Student: The target is General stress protein 16O from Chloroflexota, or possibly one domain of it, and the binder is an antibody Fv.

Target sequence: MAIPFDRLRQALEEERARLKEELARLDARAPEGIGYHDHMADDATDVLDQTTRAALRRHLEIRLQEVEAAIQRMEEGTYGICQACGRPIDIARLKAIPFAALCLECQSKRERG

Starting design: VH: EVQLVESGGGLVQPGKSLKLSCEASGFDFSRYEMHWVRQAPGRGLESVAYINNDGSTTKYADAVKGRFTVSRDNAKNLLFLQMNILKSEDTAMYYCARGKFRLGYWGQGTMVTVSS VL: DIQMTQSPSSLPASLGDRVTINCQASQDIGKDLNWYQQKPGKAPKLLIYYASSLKDGVPSRFSGSGSGRDSSFTISSLESEDIGSYYCQQYNSSPPTFGPGTKLEIK

Where does the antibody sit?

Tutor: On a mostly helical, highly charged surface. The heavy chain meets target F5, R9, E13, R16, I71 and E75, the light chain meets R16, K20, E61, L64, Q65, A69 and E76, and both reach E68 and Q72. Numbering is sequential along each chain, without an antibody scheme. All structures and binding outcomes here are computed rather than measured.

Student: The first trial makes two substitutions, heavy-chain Y32F and light-chain K55R. Y32, in CDR-H1, only grazes target F5, M74 and E75, while K55, in CDR-L2, rests against target E76. Could they cost the binder some of its grip?

Tutor: No, the predicted grip tightens, and this becomes the baseline. F32 packs against target E75, and R55 forms a salt bridge with target E76. Heavy-chain Y105 also gains a hydrogen bond to E76, and light-chain D56 no longer holds its negative charge close to it. Better charge pairing probably helps, though either substitution could be contributing.

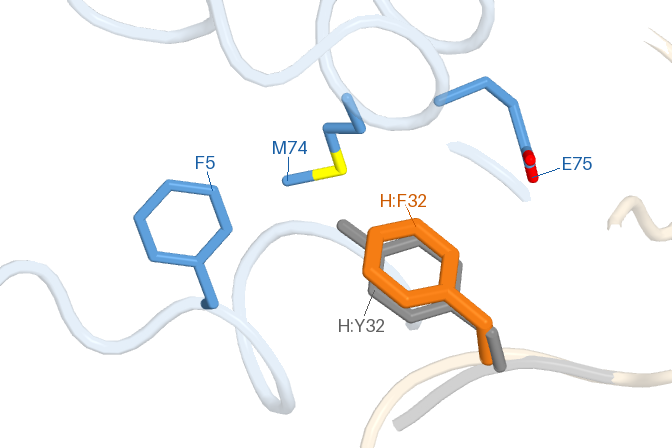
Heavy-chain Y32F beside target F5, M74 and E75, with the old side chain gray, the new one orange and target residues blue. In every panel, a dashed line is a polar contact in that particular model; the text counts only contacts that most of the models share.

Student: In the light chain, K31 of CDR-L1 pairs with target E61, and framework Y49 lies against target A69 and Q72. Would K31F/Y49H be worth keeping?

Tutor: No, predicted binding declines. F31 finds no lasting contact, and H49 touches only Q72. Light-chain Y50 also loses its hydrogen bond to target E61, and heavy-chain R31 its salt bridge to target D6. Weaker polar contacts and reduced packing may both matter.

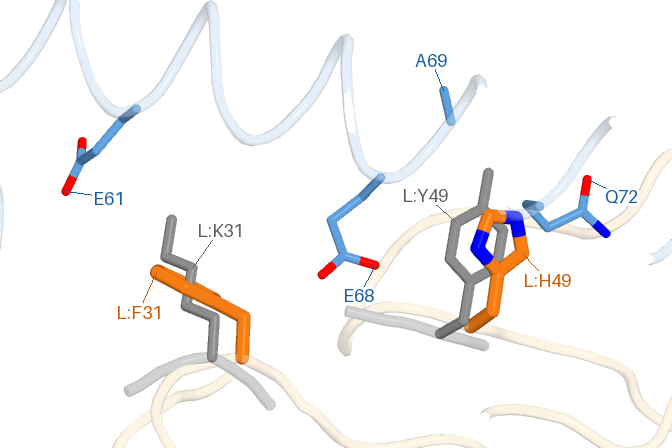
Light-chain K31F/Y49H with target E61, E68, A69 and Q72.

Student: Heavy-chain F32 packs against target E75. Light-chain D32 bridges to target R16 and K20, but sits near the like-charged E68. Does heavy-chain F32I with light-chain D32A reduce affinity?

Tutor: Yes, predicted affinity falls sharply. The variant has no reliable pose, so its contacts are unknown. Alanine cannot make either salt bridge, and branched isoleucine may fit poorly where a flat ring lay.

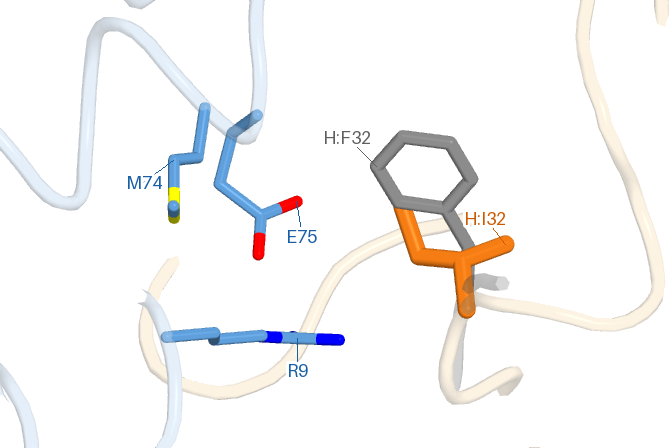
Heavy-chain F32I laid onto the baseline pose, with target R9, M74 and E75.

Student: Heavy-chain R102, in CDR-H3, binds both the side chain and backbone of target E68. Light-chain Y50 hydrogen-bonds to target E61 and covers L64, Q65 and E68. Could heavy-chain R102Y with light-chain Y50N loosen the grip?

Tutor: Yes, it loosens in the prediction. Y102 hydrogen-bonds to target E68 and packs against it, I71 and Q72, but offers no positive charge. N50 touches only E68. The new packing apparently cannot repay a lost salt bridge and the loss of a broad ring at light-chain 50.

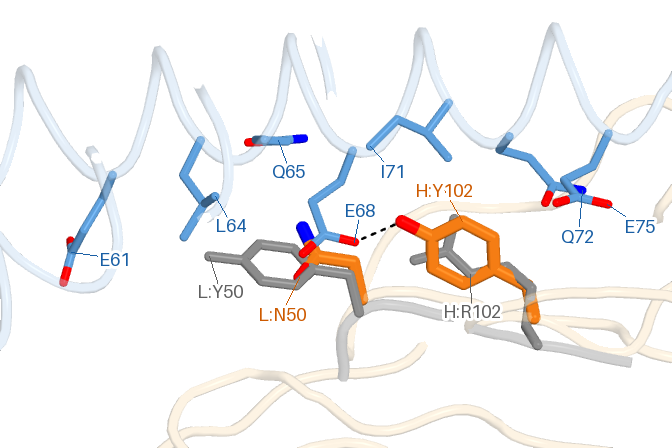
Heavy-chain R102Y and light-chain Y50N with target E61, L64, Q65, E68, I71, Q72 and E75.

Student: Light-chain Y91, in CDR-L3, hydrogen-bonds to target E68, and light-chain Y49 covers target A69 and Q72. Would Y49F/Y91G be worth adopting?

Tutor: No, computed binding declines. F49 keeps both contacts, while G91 makes no stable one. Heavy-chain K100 loses target E13, and heavy-chain F101 loses target I71. Perhaps removing the side chain at light-chain 91 leaves CDR-H3 less well supported.

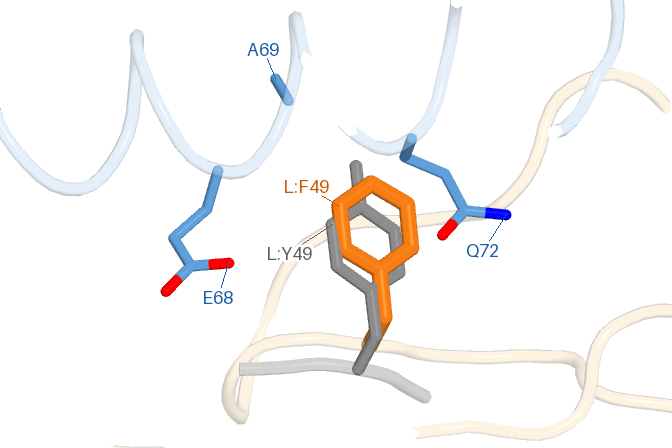
Light-chain Y49F with target E68, A69 and Q72.

Student: Does heavy-chain F32E with light-chain R55H reduce affinity? They replace the ring on target E75 and the salt bridge to target E76.

Tutor: Yes, the predicted drop is large, and no dependable pose emerges. Repulsion is a plausible cause: the new glutamate would face E75, while histidine, mostly uncharged at neutral pH, would do little to balance E76.

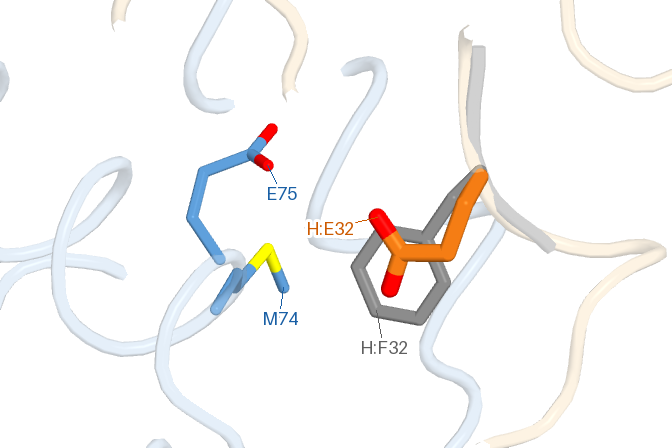
Heavy-chain F32E laid onto the baseline pose, with target M74 and E75.

Student: Light-chain Y49 and Y50 together span target E61, L64, Q65, E68, A69 and Q72. Could Y49L/Y50W cost some grip?

Tutor: Yes, the modelled grip loosens. L49 loses target A69, and W50 keeps the packing but not the hydrogen bond to target E61. Heavy-chain N53 and F101 gain hydrogen bonds to target D6 and E75 respectively, while heavy-chain R31 loses its bonds to D6 and R9. The losses seem to outweigh the gains.

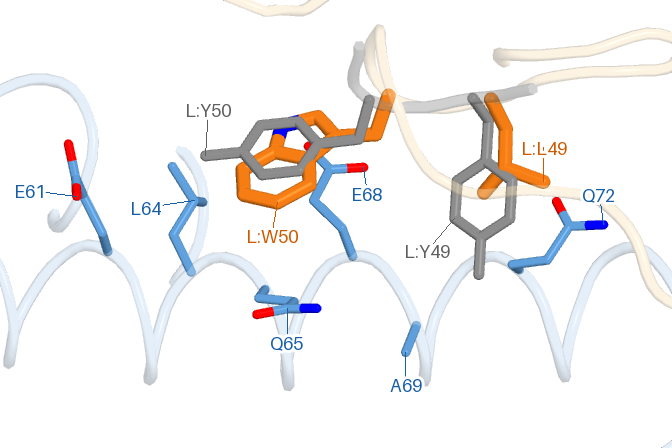
Light-chain Y49L/Y50W with target E61, L64, Q65, E68, A69 and Q72.

Student: Heavy-chain N53, in CDR-H2, has no regular target contact, and light-chain R55 pairs with target E76. Is heavy-chain N53R with light-chain R55K worth keeping?

Tutor: No, binding is expected to decline. R53 bridges to target D6 but comes close to the positive R9. K55 merely packs against target E76, and heavy-chain Y105 loses its hydrogen bond there, although light-chain Y91 gains packing on target E68. This suggests arginine suits light-chain 55 better, but repulsion at heavy-chain 53 could share the blame.

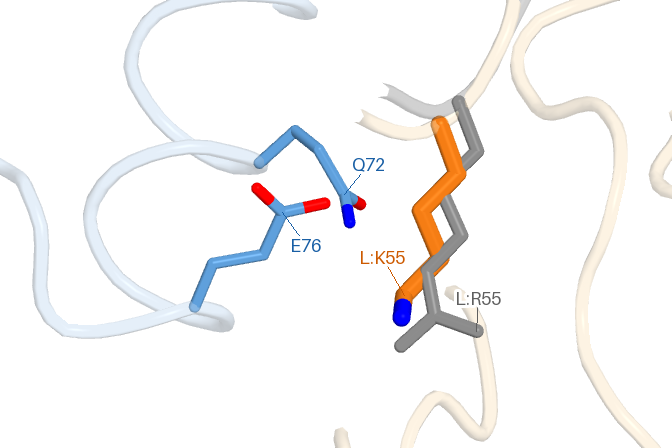
Light-chain R55K with target Q72 and E76.

Student: Does light-chain K31R/Y49F reduce affinity? The old residues supply the salt bridge to target E61 and the packing on target A69 and Q72.

Tutor: No, predicted affinity is about the same, and the baseline stays. F49 preserves the packing, while R31 has no lasting target contact. Neither the hydroxyl at light-chain 49 nor that salt bridge appears essential.

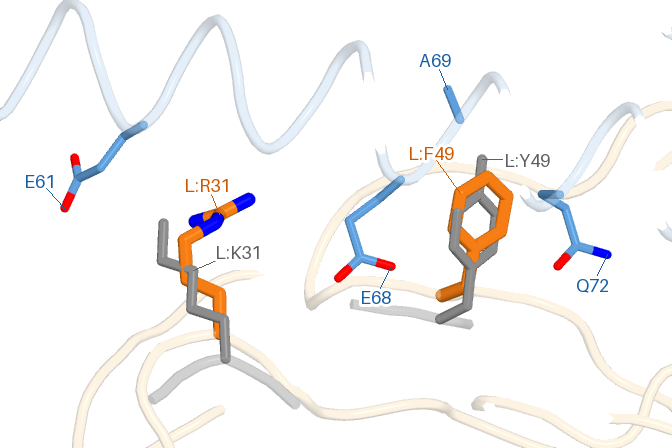
Light-chain K31R/Y49F with target E61, E68, A69 and Q72.

Student: Heavy-chain F101, in CDR-H3, lies against target E13, R16 and I71, and light-chain Y91 bonds to target E68. Could heavy-chain F101P with light-chain Y91L cost some grip?

Tutor: Yes, a great deal in the prediction, which settles on no trustworthy pose. Proline removes a ring that spans several target residues and may distort the loop. Leucine's share cannot be separated out.

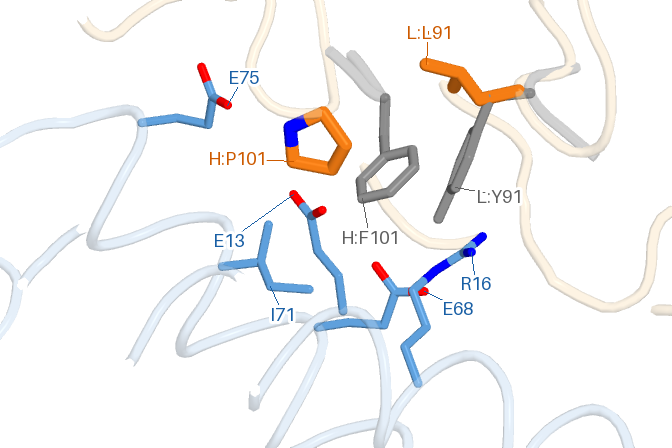
Heavy-chain F101P and light-chain Y91L laid onto the baseline pose, with target E13, R16, E68, I71 and E75.

Student: Heavy-chain E33 pairs with target R9, though it lies near the negative E75. Light-chain D32 pairs with target R16 and K20. Would heavy-chain E33H with light-chain D32E be worth adopting?

Tutor: No, predicted binding declines steeply, and the pose is too uncertain to read. Histidine gives up the negative charge facing target R9. Glutamate keeps the charge at light-chain 32, but its extra length might misplace it or crowd target E68.

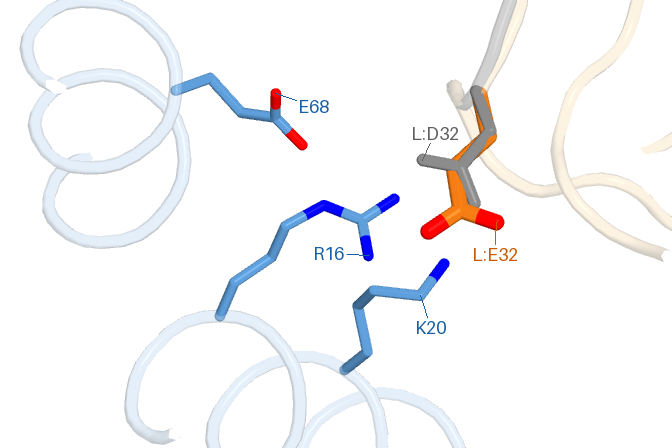
Light-chain D32E laid onto the baseline pose, with target R16, K20 and E68.

Student: Light-chain K31 bridges to target E61, while light-chain N92 just brushes target K20. Does K31E/N92D reduce affinity?

Tutor: Yes, computed affinity falls. D92 gains a salt bridge to target K20, but E31 puts a negative charge beside target E61, and light-chain Y50 loses its hydrogen bond there. The trouble around E61 probably outweighs the new pair.

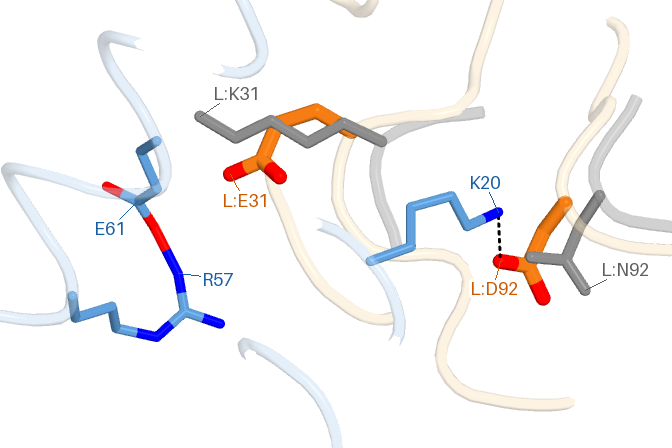
Light-chain K31E/N92D with target K20, R57 and E61.

Student: Could heavy-chain E33D/Y105M loosen the grip? E33 pairs with target R9, and Y105, in CDR-H3, hydrogen-bonds to target E76.

Tutor: No, the predicted grip stays about as before, so the baseline is unchanged. D33 still reaches target R9 and avoids the close approach to E75. M105 makes no stable contact, and heavy-chain K100 and F101 lose packing on target E13 and I71 respectively. Either acid seems workable at heavy-chain 33, though gains and losses may be cancelling.

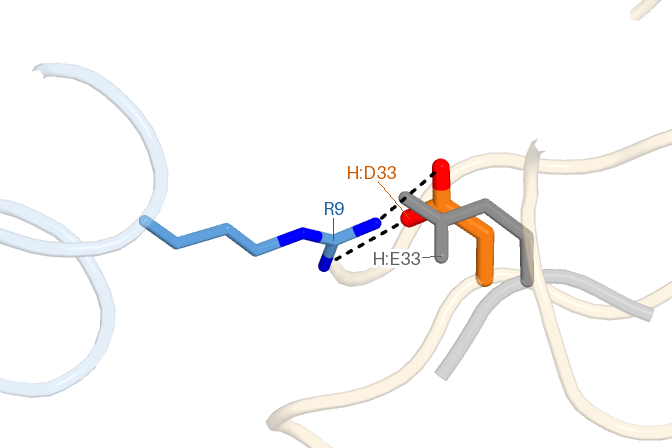
Heavy-chain E33D with target R9.

Student: Heavy-chain R102 and light-chain Y91 both bond to target E68. Is heavy-chain R102L with light-chain Y91Q worth keeping?

Tutor: No, modelled binding is far weaker. L102 packs only against target Q72, and Q91 hardly reaches R16 or E68. Heavy-chain Y105 gains packing on target E76, but heavy-chain K100 loses packing on E13, and F101 on R16 and I71. Leaving E68 without these partners may unsettle CDR-H3 as a whole.

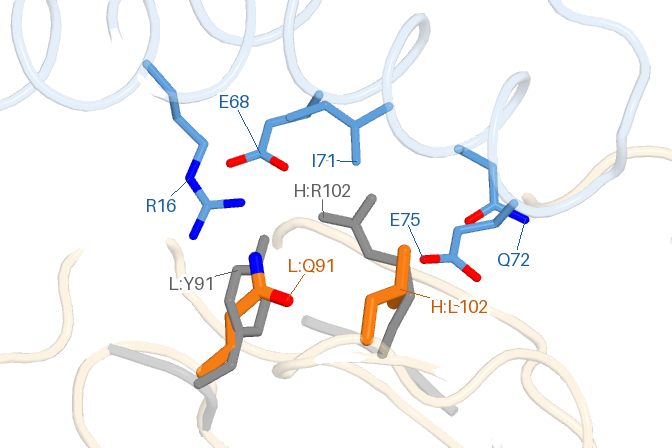
Heavy-chain R102L and light-chain Y91Q with target R16, E68, I71, Q72 and E75.

Student: Does heavy-chain E33L/F101W reduce affinity? It replaces the partner of target R9 and the ring against target E13, R16 and I71.

Tutor: Yes, by a large predicted margin. Neither new residue holds a target contact. Heavy-chain R31 also loses its bonds to target D6 and R9, and heavy-chain K100 its packing on E13. Leucine cannot pair with arginine, and tryptophan may be too bulky for phenylalanine's space.

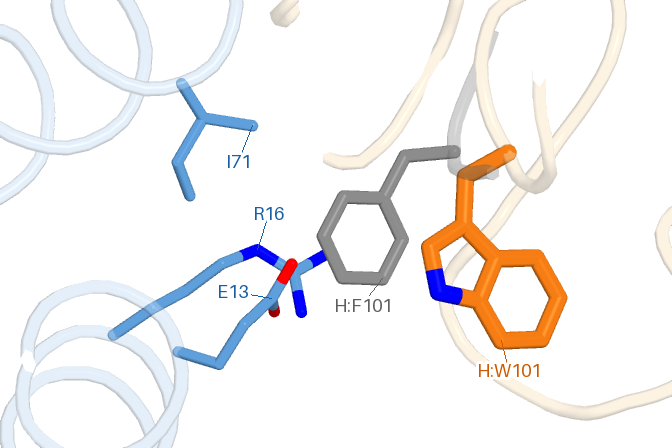
Heavy-chain F101W with target E13, R16 and I71.

Student: Heavy-chain G99 skims target E75, and light-chain Y50 bonds to target E61 while covering L64, Q65 and E68. Could heavy-chain G99N with light-chain Y50W cost some grip?

Tutor: Yes, the predicted grip loosens. N99 packs against target E75. W50 keeps the packing but hydrogen-bonds to target E68 instead of E61, and heavy-chain R31 loses its salt bridge to target D6. Both tryptophan variants lose these E61 and D6 contacts, which suggests tyrosine is the better fit.

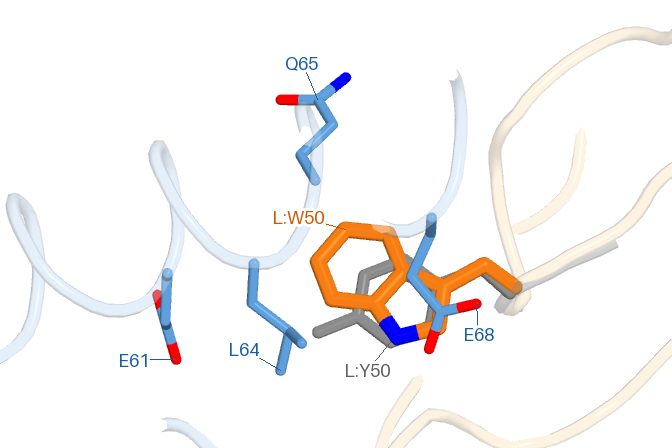
Light-chain Y50W with target E61, L64, Q65 and E68.

Student: Heavy-chain Y105 hydrogen-bonds to target E76, and light-chain Y91 to target E68. Would heavy-chain Y105F with light-chain Y91T be worth adopting?

Tutor: Yes, predicted binding improves, and this becomes the baseline. F105 packs against target E76, T91 has no lasting target contact, and heavy-chain F32 gains packing on target F5. Both hydrogen bonds are gone, so neither is indispensable. The contacts do not clearly explain the gain, or why threonine is accommodated when the glycine, leucine and glutamine variants fare worse.

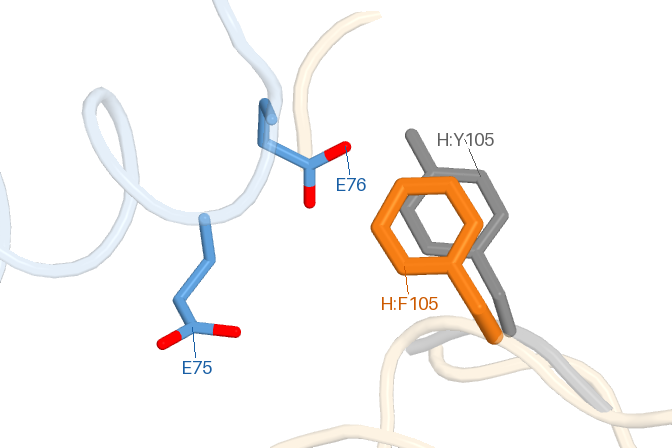
Heavy-chain Y105F with target E75 and E76.

Student: Which design is best overall?

Tutor: That one, with heavy-chain Y32F/Y105F and light-chain K55R/Y91T. It has a confidently modelled interface and is predicted to bind far better than the start.

Final design: VH: EVQLVESGGGLVQPGKSLKLSCEASGFDFSRFEMHWVRQAPGRGLESVAYINNDGSTTKYADAVKGRFTVSRDNAKNLLFLQMNILKSEDTAMYYCARGKFRLGFWGQGTMVTVSS VL: DIQMTQSPSSLPASLGDRVTINCQASQDIGKDLNWYQQKPGKAPKLLIYYASSLRDGVPSRFSGSGSGRDSSFTISSLESEDIGSYYCQQTNSSPPTFGPGTKLEIK

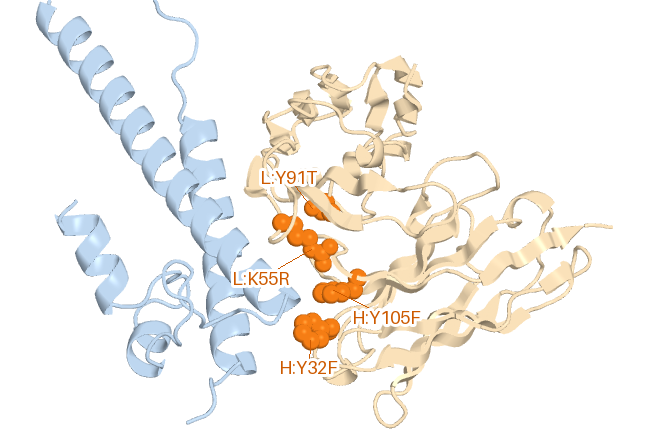
The whole final complex, with the target pale blue, the binder pale orange and side chains that differ from the start as orange spheres.

Student: So what does this target want from a binder?

Tutor: The predictions favor matched charges with aromatic packing between them, though paired substitutions make each position's role an inference. The target's acids suit positive partners: heavy-chain R31 for D6, K100 for E13, R98 for E75 and R102 for E68, and light-chain R55 for E76. Its bases suit acids: glutamate or aspartate at heavy-chain 33 for R9, and aspartate at light-chain 32 for R16 and K20.

For packing, they favor phenylalanine at heavy-chain 32, 101 and 105, against target F5 and E75, R16 and I71, and E76 respectively. Light-chain 49 accepts tyrosine or phenylalanine, light-chain 50 does best with a tyrosine that reaches target E61, and light-chain 91 can be threonine.

They disfavor acids facing target E61 or E75, uncharged residues at heavy-chain 33 or 102, and a change of size at heavy-chain 101 or light-chain 32 or 50. A new salt bridge is no guarantee of better predicted binding when a like charge comes close or existing contacts are lost.